# Interface mutations in a nanobody against Micromonospora hydroxyisourate hydrolase

The starting design is a 113-residue nanobody (VHH) modelled against hydroxyisourate hydrolase from Micromonospora. Every structure and binding outcome described here is computed rather than measured.

Target sequence: MSVSVRVIDGIYGRPAAGLTVTLSREFDGEFVRRWTGRADENGQVLSLRELSLPHGPYRLEFDLAEYFSTLGYAPQNSAIGVCFTANRGHVYRITLLVSPANCIIFSEAGQ

Starting binder sequence: QVQLQESGGGLVQPGGSLRLSCAASGTFVKLNEMGWYRQAPGKERELVASIKSPRAEGYAESVEGRFTISRDNVKNTLYLQMNSLKPEDTAMYYCRDFDTKSWGQGTQVTVSS

In silico complex, binder last:
Amino acid sequence: MSVSVRVIDGIYGRPAAGLTVTLSREFDGEFVRRWTGRADENGQVLSLRELSLPHGPYRLEFDLAEYFSTLGYAPQNSAIGVCFTANRGHVYRITLLVSPANCIIFSEAGQ
Amino acid sequence: QVQLQESGGGLVQPGGSLRLSCAASGTFVKLNEMGWYRQAPGKERELVASIKSPRAEGYAESVEGRFTISRDNVKNTLYLQMNSLKPEDTAMYYCRDFDTKSWGQGTQVTVSS
Repeated sequence: MSVSVRVIDGIYGRPAAGLTVTLSREFDGEFVRRWTGRADENGQVLSLRELSLPHGPYRLEFDLAEYFSTLGYAPQNSAIGVCFTANRGHVYRITLLVSPANCIIFSEAGQ
Repeated sequence: QVQLQESGGGLVQPGGSLRLSCAASGTFVKLNEMGWYRQAPGKERELVASIKSPRAEGYAESVEGRFTISRDNVKNTLYLQMNSLKPEDTAMYYCRDFDTKSWGQGTQVTVSS
């Protein structure tokens, strides 16, 4: 399975370039970090799309506090975590629209 | 087509450093989105570092804080600075252009005492 991520900064209506995204896999009831990357100028973390994920439980973590602190904001949600199951041959697509006070998450899985 | 050639591998003691280079050549070289993979004996090839822009880097947890990916757009060259090397970093290292899906031929890194 591959993962497609897009993060949008709702304050300025632009991609959240530089926002840190961490991918973890669950082992024995604990999530272990596997990859950390930053959103590009399009709000995407290309390296996540290049990972081939074995079937199993995963978590994406979005570091809003780090991102918004550089803009002078303290967000209500310091981080957003999204758990999902990686399925063979599928793409997991997730889009976040985030501001200090609001978060909208859209996700879908398909071929 | 883009042709990729890795260099800079070798034998190094634990705790040592190496800098890998990936020279790109061809008619329309852009090097927009690039990565370093490694493959240890008996293991699958794994992505260890990626870069798209100066601030859009990614690292596998196993190398984060020790490896640094960088790019020289004038020389059309991708780099991997590897510090604090460990025996488990022993592998064949490959660069890849994500846009063209091209691979280099690889350079061997061996970390042993």

Numbering is sequential along each chain, with no antibody scheme applied. The binder lays CDR2 and the adjoining framework along a target strand: its Glu57, Tyr59 and Glu61 form backbone-to-backbone hydrogen bonds with target Arg38, Thr36 and Arg34, respectively. Binder Leu47, Ser50 and Ala60 gather around target Trp35. Binder Lys52 and Ala56 rest against target Asp40, with the lysine forming a salt bridge. In CDR1, Glu33 touches target Leu46, while Arg96 and Phe98 of CDR3 meet target Glu50.

## 1. A56V

The A56V design is predicted to fall far short of the starting design, which remains the current lead. Binder Ala56, in CDR2, sits against Asp40 in a target loop, and with valine there is no reliable placement of the binder. The site may have room for a methyl group but not a branched side chain.

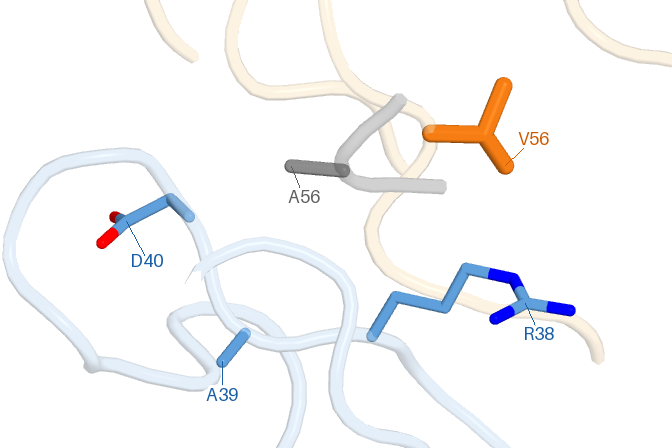
A56V overlaid on the earlier pose near target Arg38, Ala39 and Asp40, with the old side chain gray, the new one orange and target residues blue. Each close-up shows one of several predicted models, with close polar atoms joined by dashes; the text follows the consensus of the predictions, so the two can differ.

## 2. R96N/F98D

The R96N/F98D design's affinity is estimated to be far lower than that of the current lead. In the lead, binder Arg96 forms a salt bridge with target Glu50 and binder Phe98 lies against it; the mutant has no well-defined docking. Aspartate may be repelled by that glutamate, although the two CDR3 mutations are not separated here.

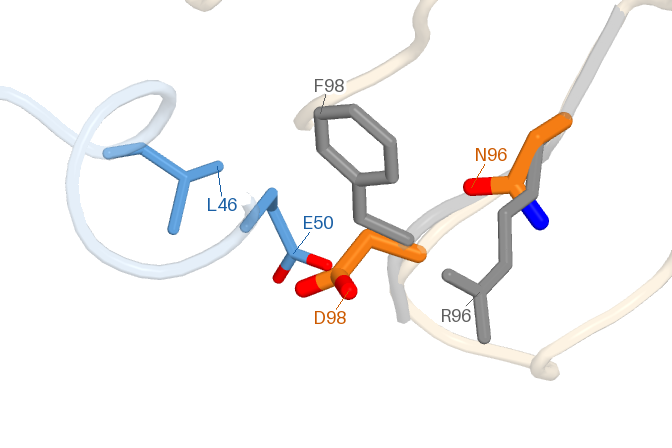
R96N/F98D overlaid on the earlier pose, with target Leu46 and Glu50.

## 3. S50N

The computed effect of S50N on binding is strongly unfavorable. Binder Ser50, in CDR2, contacts target Trp35, and the asparagine design yields no dependable complex. A larger, polar amide plausibly fits poorly against the indole ring, where it may lack hydrogen-bond partners.

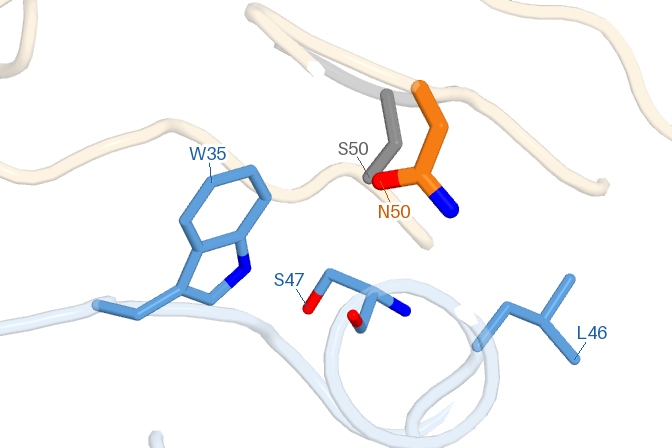
S50N beside target Trp35, Leu46 and Ser47.

## 4. S50M

Introduced into the current lead, S50M greatly loosens predicted binding. Methionine offers target Trp35 a more hydrophobic partner than serine, yet the binder's position becomes uncertain. Together with the asparagine result, this suggests that space is limited whatever the polarity.

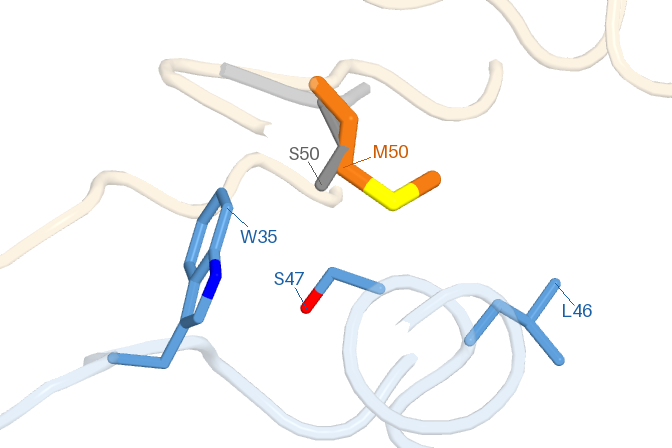
S50M beside target Trp35, Leu46 and Ser47.

## 5. S50T/R96K

For S50T/R96K, the modelled strength of binding grows, and this design becomes the current lead. Binder Thr50 retains the contact with target Trp35 and also reaches target Leu46 and Ser47. Threonine adds just a methyl group to serine, perhaps filling a gap too small for longer side chains.

Binder Lys96 gives up arginine's salt bridge to target Glu50 and has no persistent partner. Elsewhere, binder Leu47 gains contact with target Glu50, and target Arg49 pairs with binder Glu33 while lying close to the like charge of binder Lys52. The added packing makes threonine an attractive explanation, but neither mutation is tested alone.

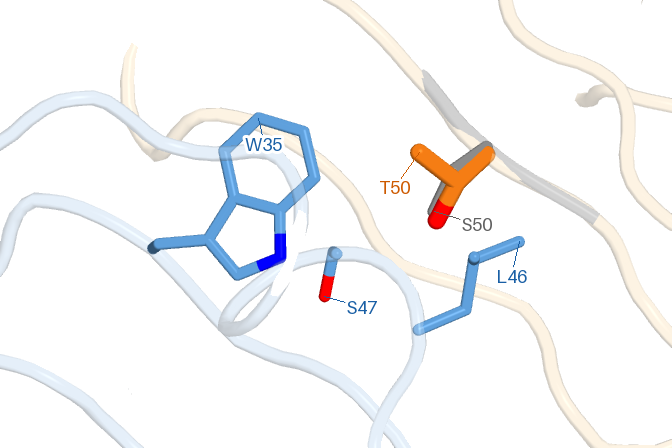
The S50T mutation with target Trp35, Leu46 and Ser47.

## 6. R55Q/E57W

In the predictions, R55Q/E57W appears to compromise binding severely. In the lead's CDR2, Arg55 only grazes target Arg38, and Glu57 bonds to it through the backbone. The mutant cannot be placed with confidence. Tryptophan's bulk could disturb the strand pairing, but these contacts do not clearly explain the loss or assign it to either mutation.

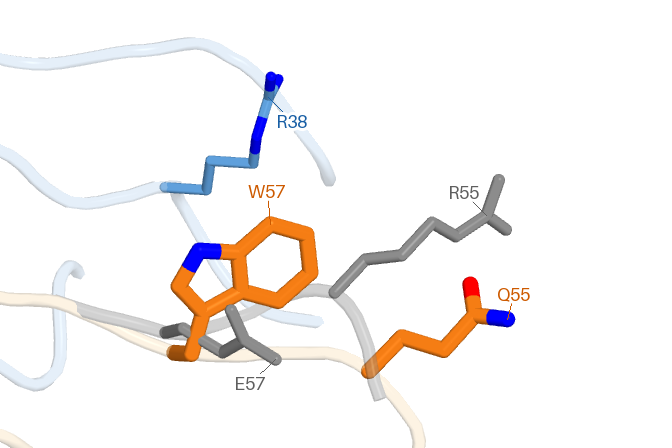
R55Q/E57W near target Arg38.

## 7. F98N

The F98N design is predicted to underperform the current lead by a wide margin. Binder Phe98 covers target Leu46 and Glu50, and no convincing complex emerges with asparagine. The aromatic ring probably supplies nonpolar surface that a small amide cannot replace. Its removal may therefore also have contributed to the R96N/F98D result.

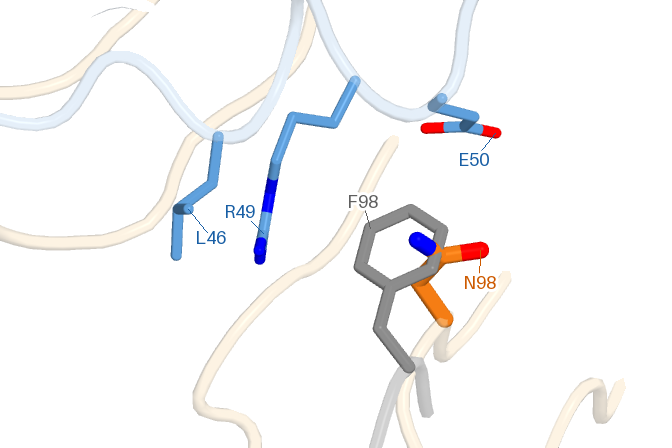
F98N with target Leu46, Arg49 and Glu50.

## 8. E33W/K52L

The affinity of E33W/K52L is estimated to be far below that of the current lead. Binder Glu33 and Lys52 both touch target Leu46 and form salt bridges with target Arg49 and Asp40, respectively. With both charges removed, the binding mode is unresolved. Loss of the lysine's ion pair, crowding by tryptophan, or both could be responsible.

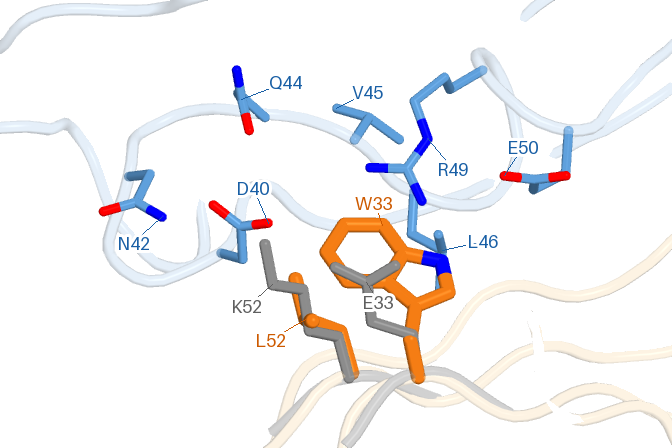
E33W/K52L overlaid on the earlier pose, with target residues including Asp40, Leu46, Arg49 and Glu50.

## 9. E33F

The computed effect of E33F is strongly favorable, and it joins S50T/R96K in the current lead. Binder Phe33, in CDR1, gives up the salt bridge to target Arg49 and lies against target Leu46 and Glu50. A phenyl ring likely suits the leucine and the aliphatic part of the glutamate better than a carboxylate does.

Binder Lys52 also gains a salt bridge to target Glu41 and is no longer close to target Arg49, while binder Phe98 loses contact with target Leu46. Since binder Glu33 is dispensable, the E33W/K52L result more likely reflects tryptophan's size or the missing lysine.

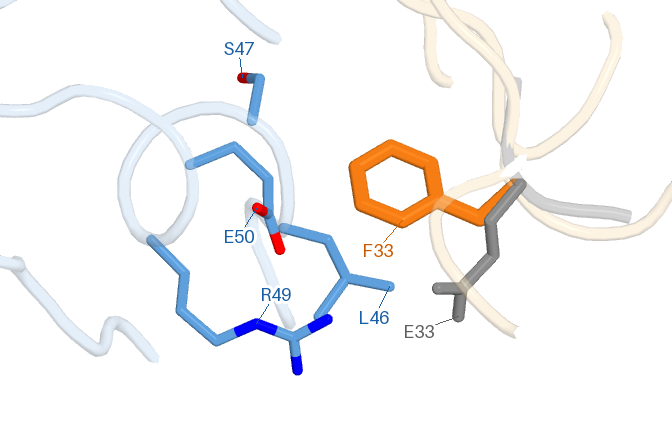
E33F with target Leu46, Ser47, Arg49 and Glu50.

## 10. T50Y/S53R

Built into the current lead, T50Y/S53R sharply weakens predicted binding. Binder Thr50 nestles against target Trp35 and Ser47, whereas binder Ser53 only brushes target Glu41. The mutant has no trustworthy orientation. Tyrosine would exceed the size limit inferred for position 50, although the arginine may contribute.

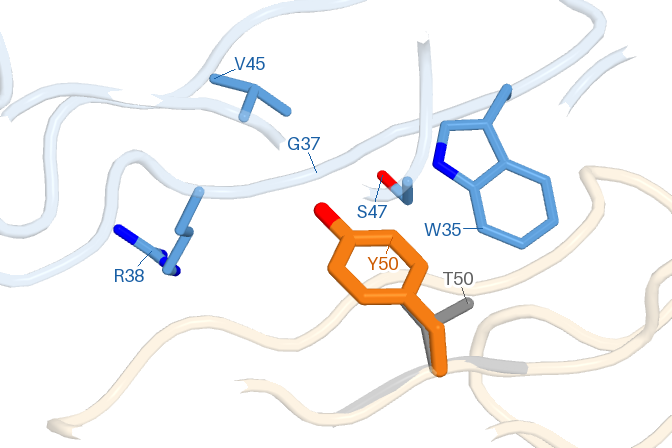
T50Y overlaid on the earlier pose, with target residues including Trp35, Val45 and Ser47.

## 11. G58R/Y59L

For G58R/Y59L, the expected strength of binding shrinks drastically. In the lead's CDR2, Gly58 makes light contact with target Trp35, Thr36, Gly37 and Ser47, and Tyr59 pairs with the backbone of target Thr36. No reliable arrangement is found for the mutant. An arginine in place of glycine could push the paired strands apart, but a role for the leucine is not excluded.

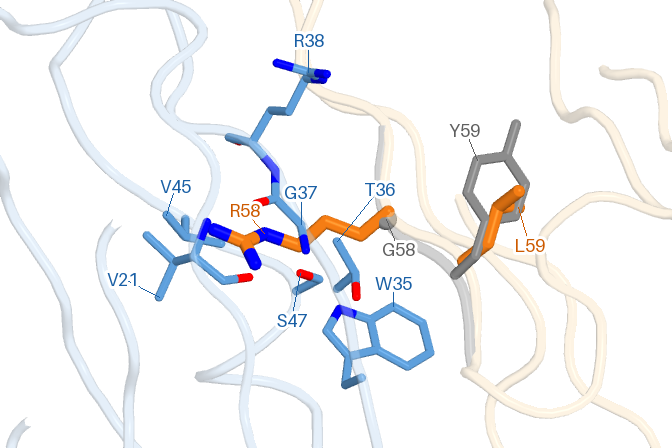
G58R/Y59L overlaid on the earlier pose, with target residues including Trp35, Thr36, Gly37 and Ser47.

## 12. Y59I

In the predictions, Y59I appears neutral, and the current lead keeps tyrosine. Binder Ile59 preserves the backbone hydrogen bond to target Thr36, suggesting that the ring is not essential. Binder Glu57 gains hydrogen bonds to target Leu46 and Ser47. These may offset the lost packing of binder Lys52 and Ala56 against target Asp40 and the lost hydrogen bond from binder Glu64 to target Thr36.

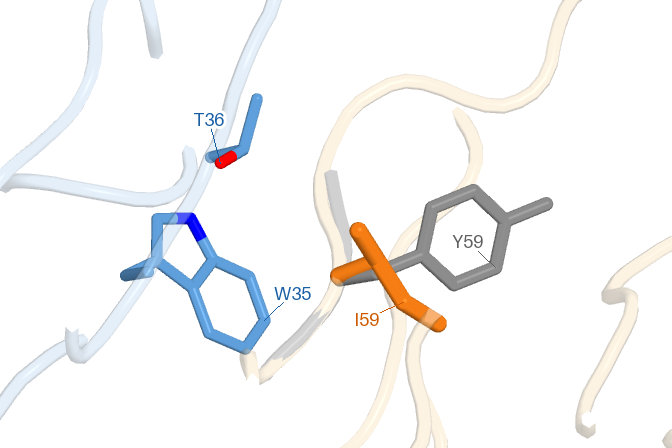
Y59I beside target Trp35 and Thr36.

## 13. S53G

The S53G design is predicted to perform like the current lead and is not carried forward. Binder Ser53, in CDR2, has only marginal contact with target Glu41, so glycine presumably gives up little by having none that persists. Binder Glu57 again gains hydrogen bonds to target Leu46 and Ser47. Meanwhile, binder Leu47 and Ala56 lose their packing against target Glu50 and Asp40, respectively, and binder Glu64 loses a salt bridge to target Arg33.

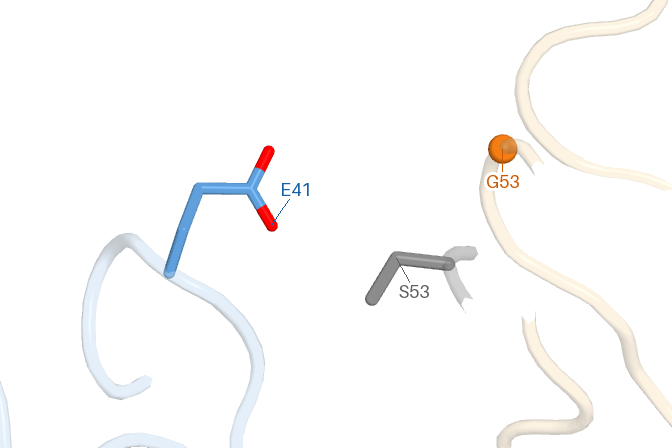
S53G near target Glu41.

## 14. F33M

The F33M design's affinity is estimated to be lower than that of the current lead, which retains phenylalanine. Binder Met33 still contacts target Leu46, but its other partner is target Ser47 instead of Glu50. A flexible thioether chain probably covers this helical patch less effectively than a flat, rigid ring.

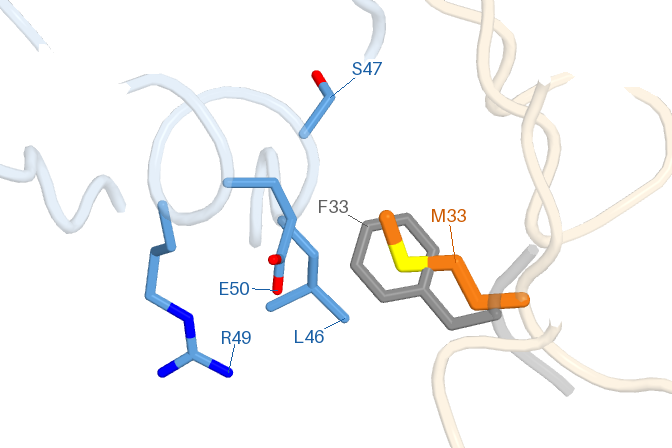
F33M with target Leu46, Ser47, Arg49 and Glu50.

## 15. G58S/Y59I

The computed effect of G58S/Y59I is strongly unfavorable. The lead's close approach to the target strand around Thr36 gives way to an uncertain placement. Because Y59I alone is about neutral, the loss points to G58S, at least in this combination. Even a small side chain may be too much where binder Gly58 meets the target.

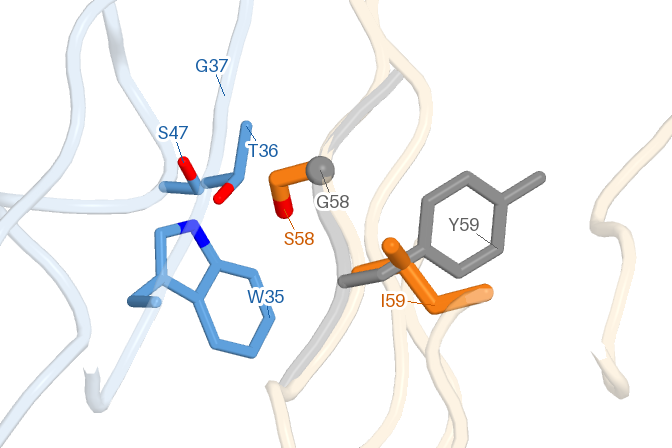
G58S/Y59I overlaid on the earlier pose, with target Trp35, Thr36, Gly37 and Ser47.

## 16. E57M

Introduced into the current lead, E57M preserves predicted binding and is not adopted. Binder Met57 keeps the backbone hydrogen bond to target Arg38, and binder Ser53 gains a hydrogen bond to target Glu41. Position 57 thus seems to act mainly through its main chain, with no need for a negative charge.

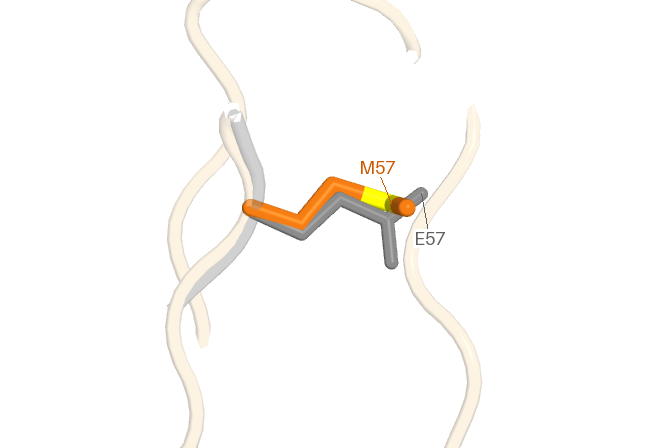
E57M, with no target residue near enough to be drawn.

## Final design and target preferences

The best design overall is E33F/S50T/R96K, which is predicted to bind far better than the starting design and has a confidently modelled interface.

Final binder sequence: QVQLQESGGGLVQPGGSLRLSCAASGTFVKLNFMGWYRQAPGKERELVATIKSPRAEGYAESVEGRFTISRDNVKNTLYLQMNSLKPEDTAMYYCKDFDTKSWGQGTQVTVSS

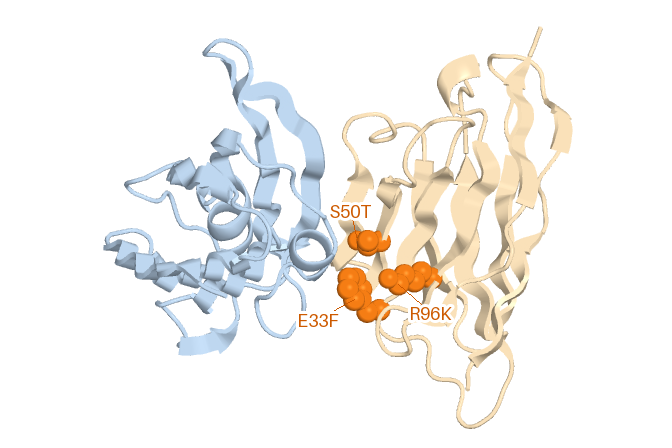
The final complex, with the target pale blue, the binder pale orange and the E33F/S50T/R96K side chains as orange spheres.

The predictions favor a binder that pairs its backbone at positions 57, 59 and 61 with target Arg38, Thr36 and Arg34. Methionine is tolerated at 57 and isoleucine at 59, but the intervening position 58 appears to need glycine. Around target Trp35, the favored arrangement combines binder Leu47 and Ala60 with a small residue at 50, threonine in the best design.

On the helical patch at target Leu46 and Glu50, the predictions favor phenylalanine at binder positions 33 and 98. Complementary charges complete the modelled interface, with binder Lys52 facing target Asp40 and Glu41, and binder Glu64 facing target Arg33, although neither is tested in isolation. A salt bridge from binder position 96 appears unnecessary.

The predictions disfavor valine at binder position 56, side chains larger than threonine at 50, any added bulk at 58, small polar residues at 98, and glutamate or methionine in place of the ring at 33.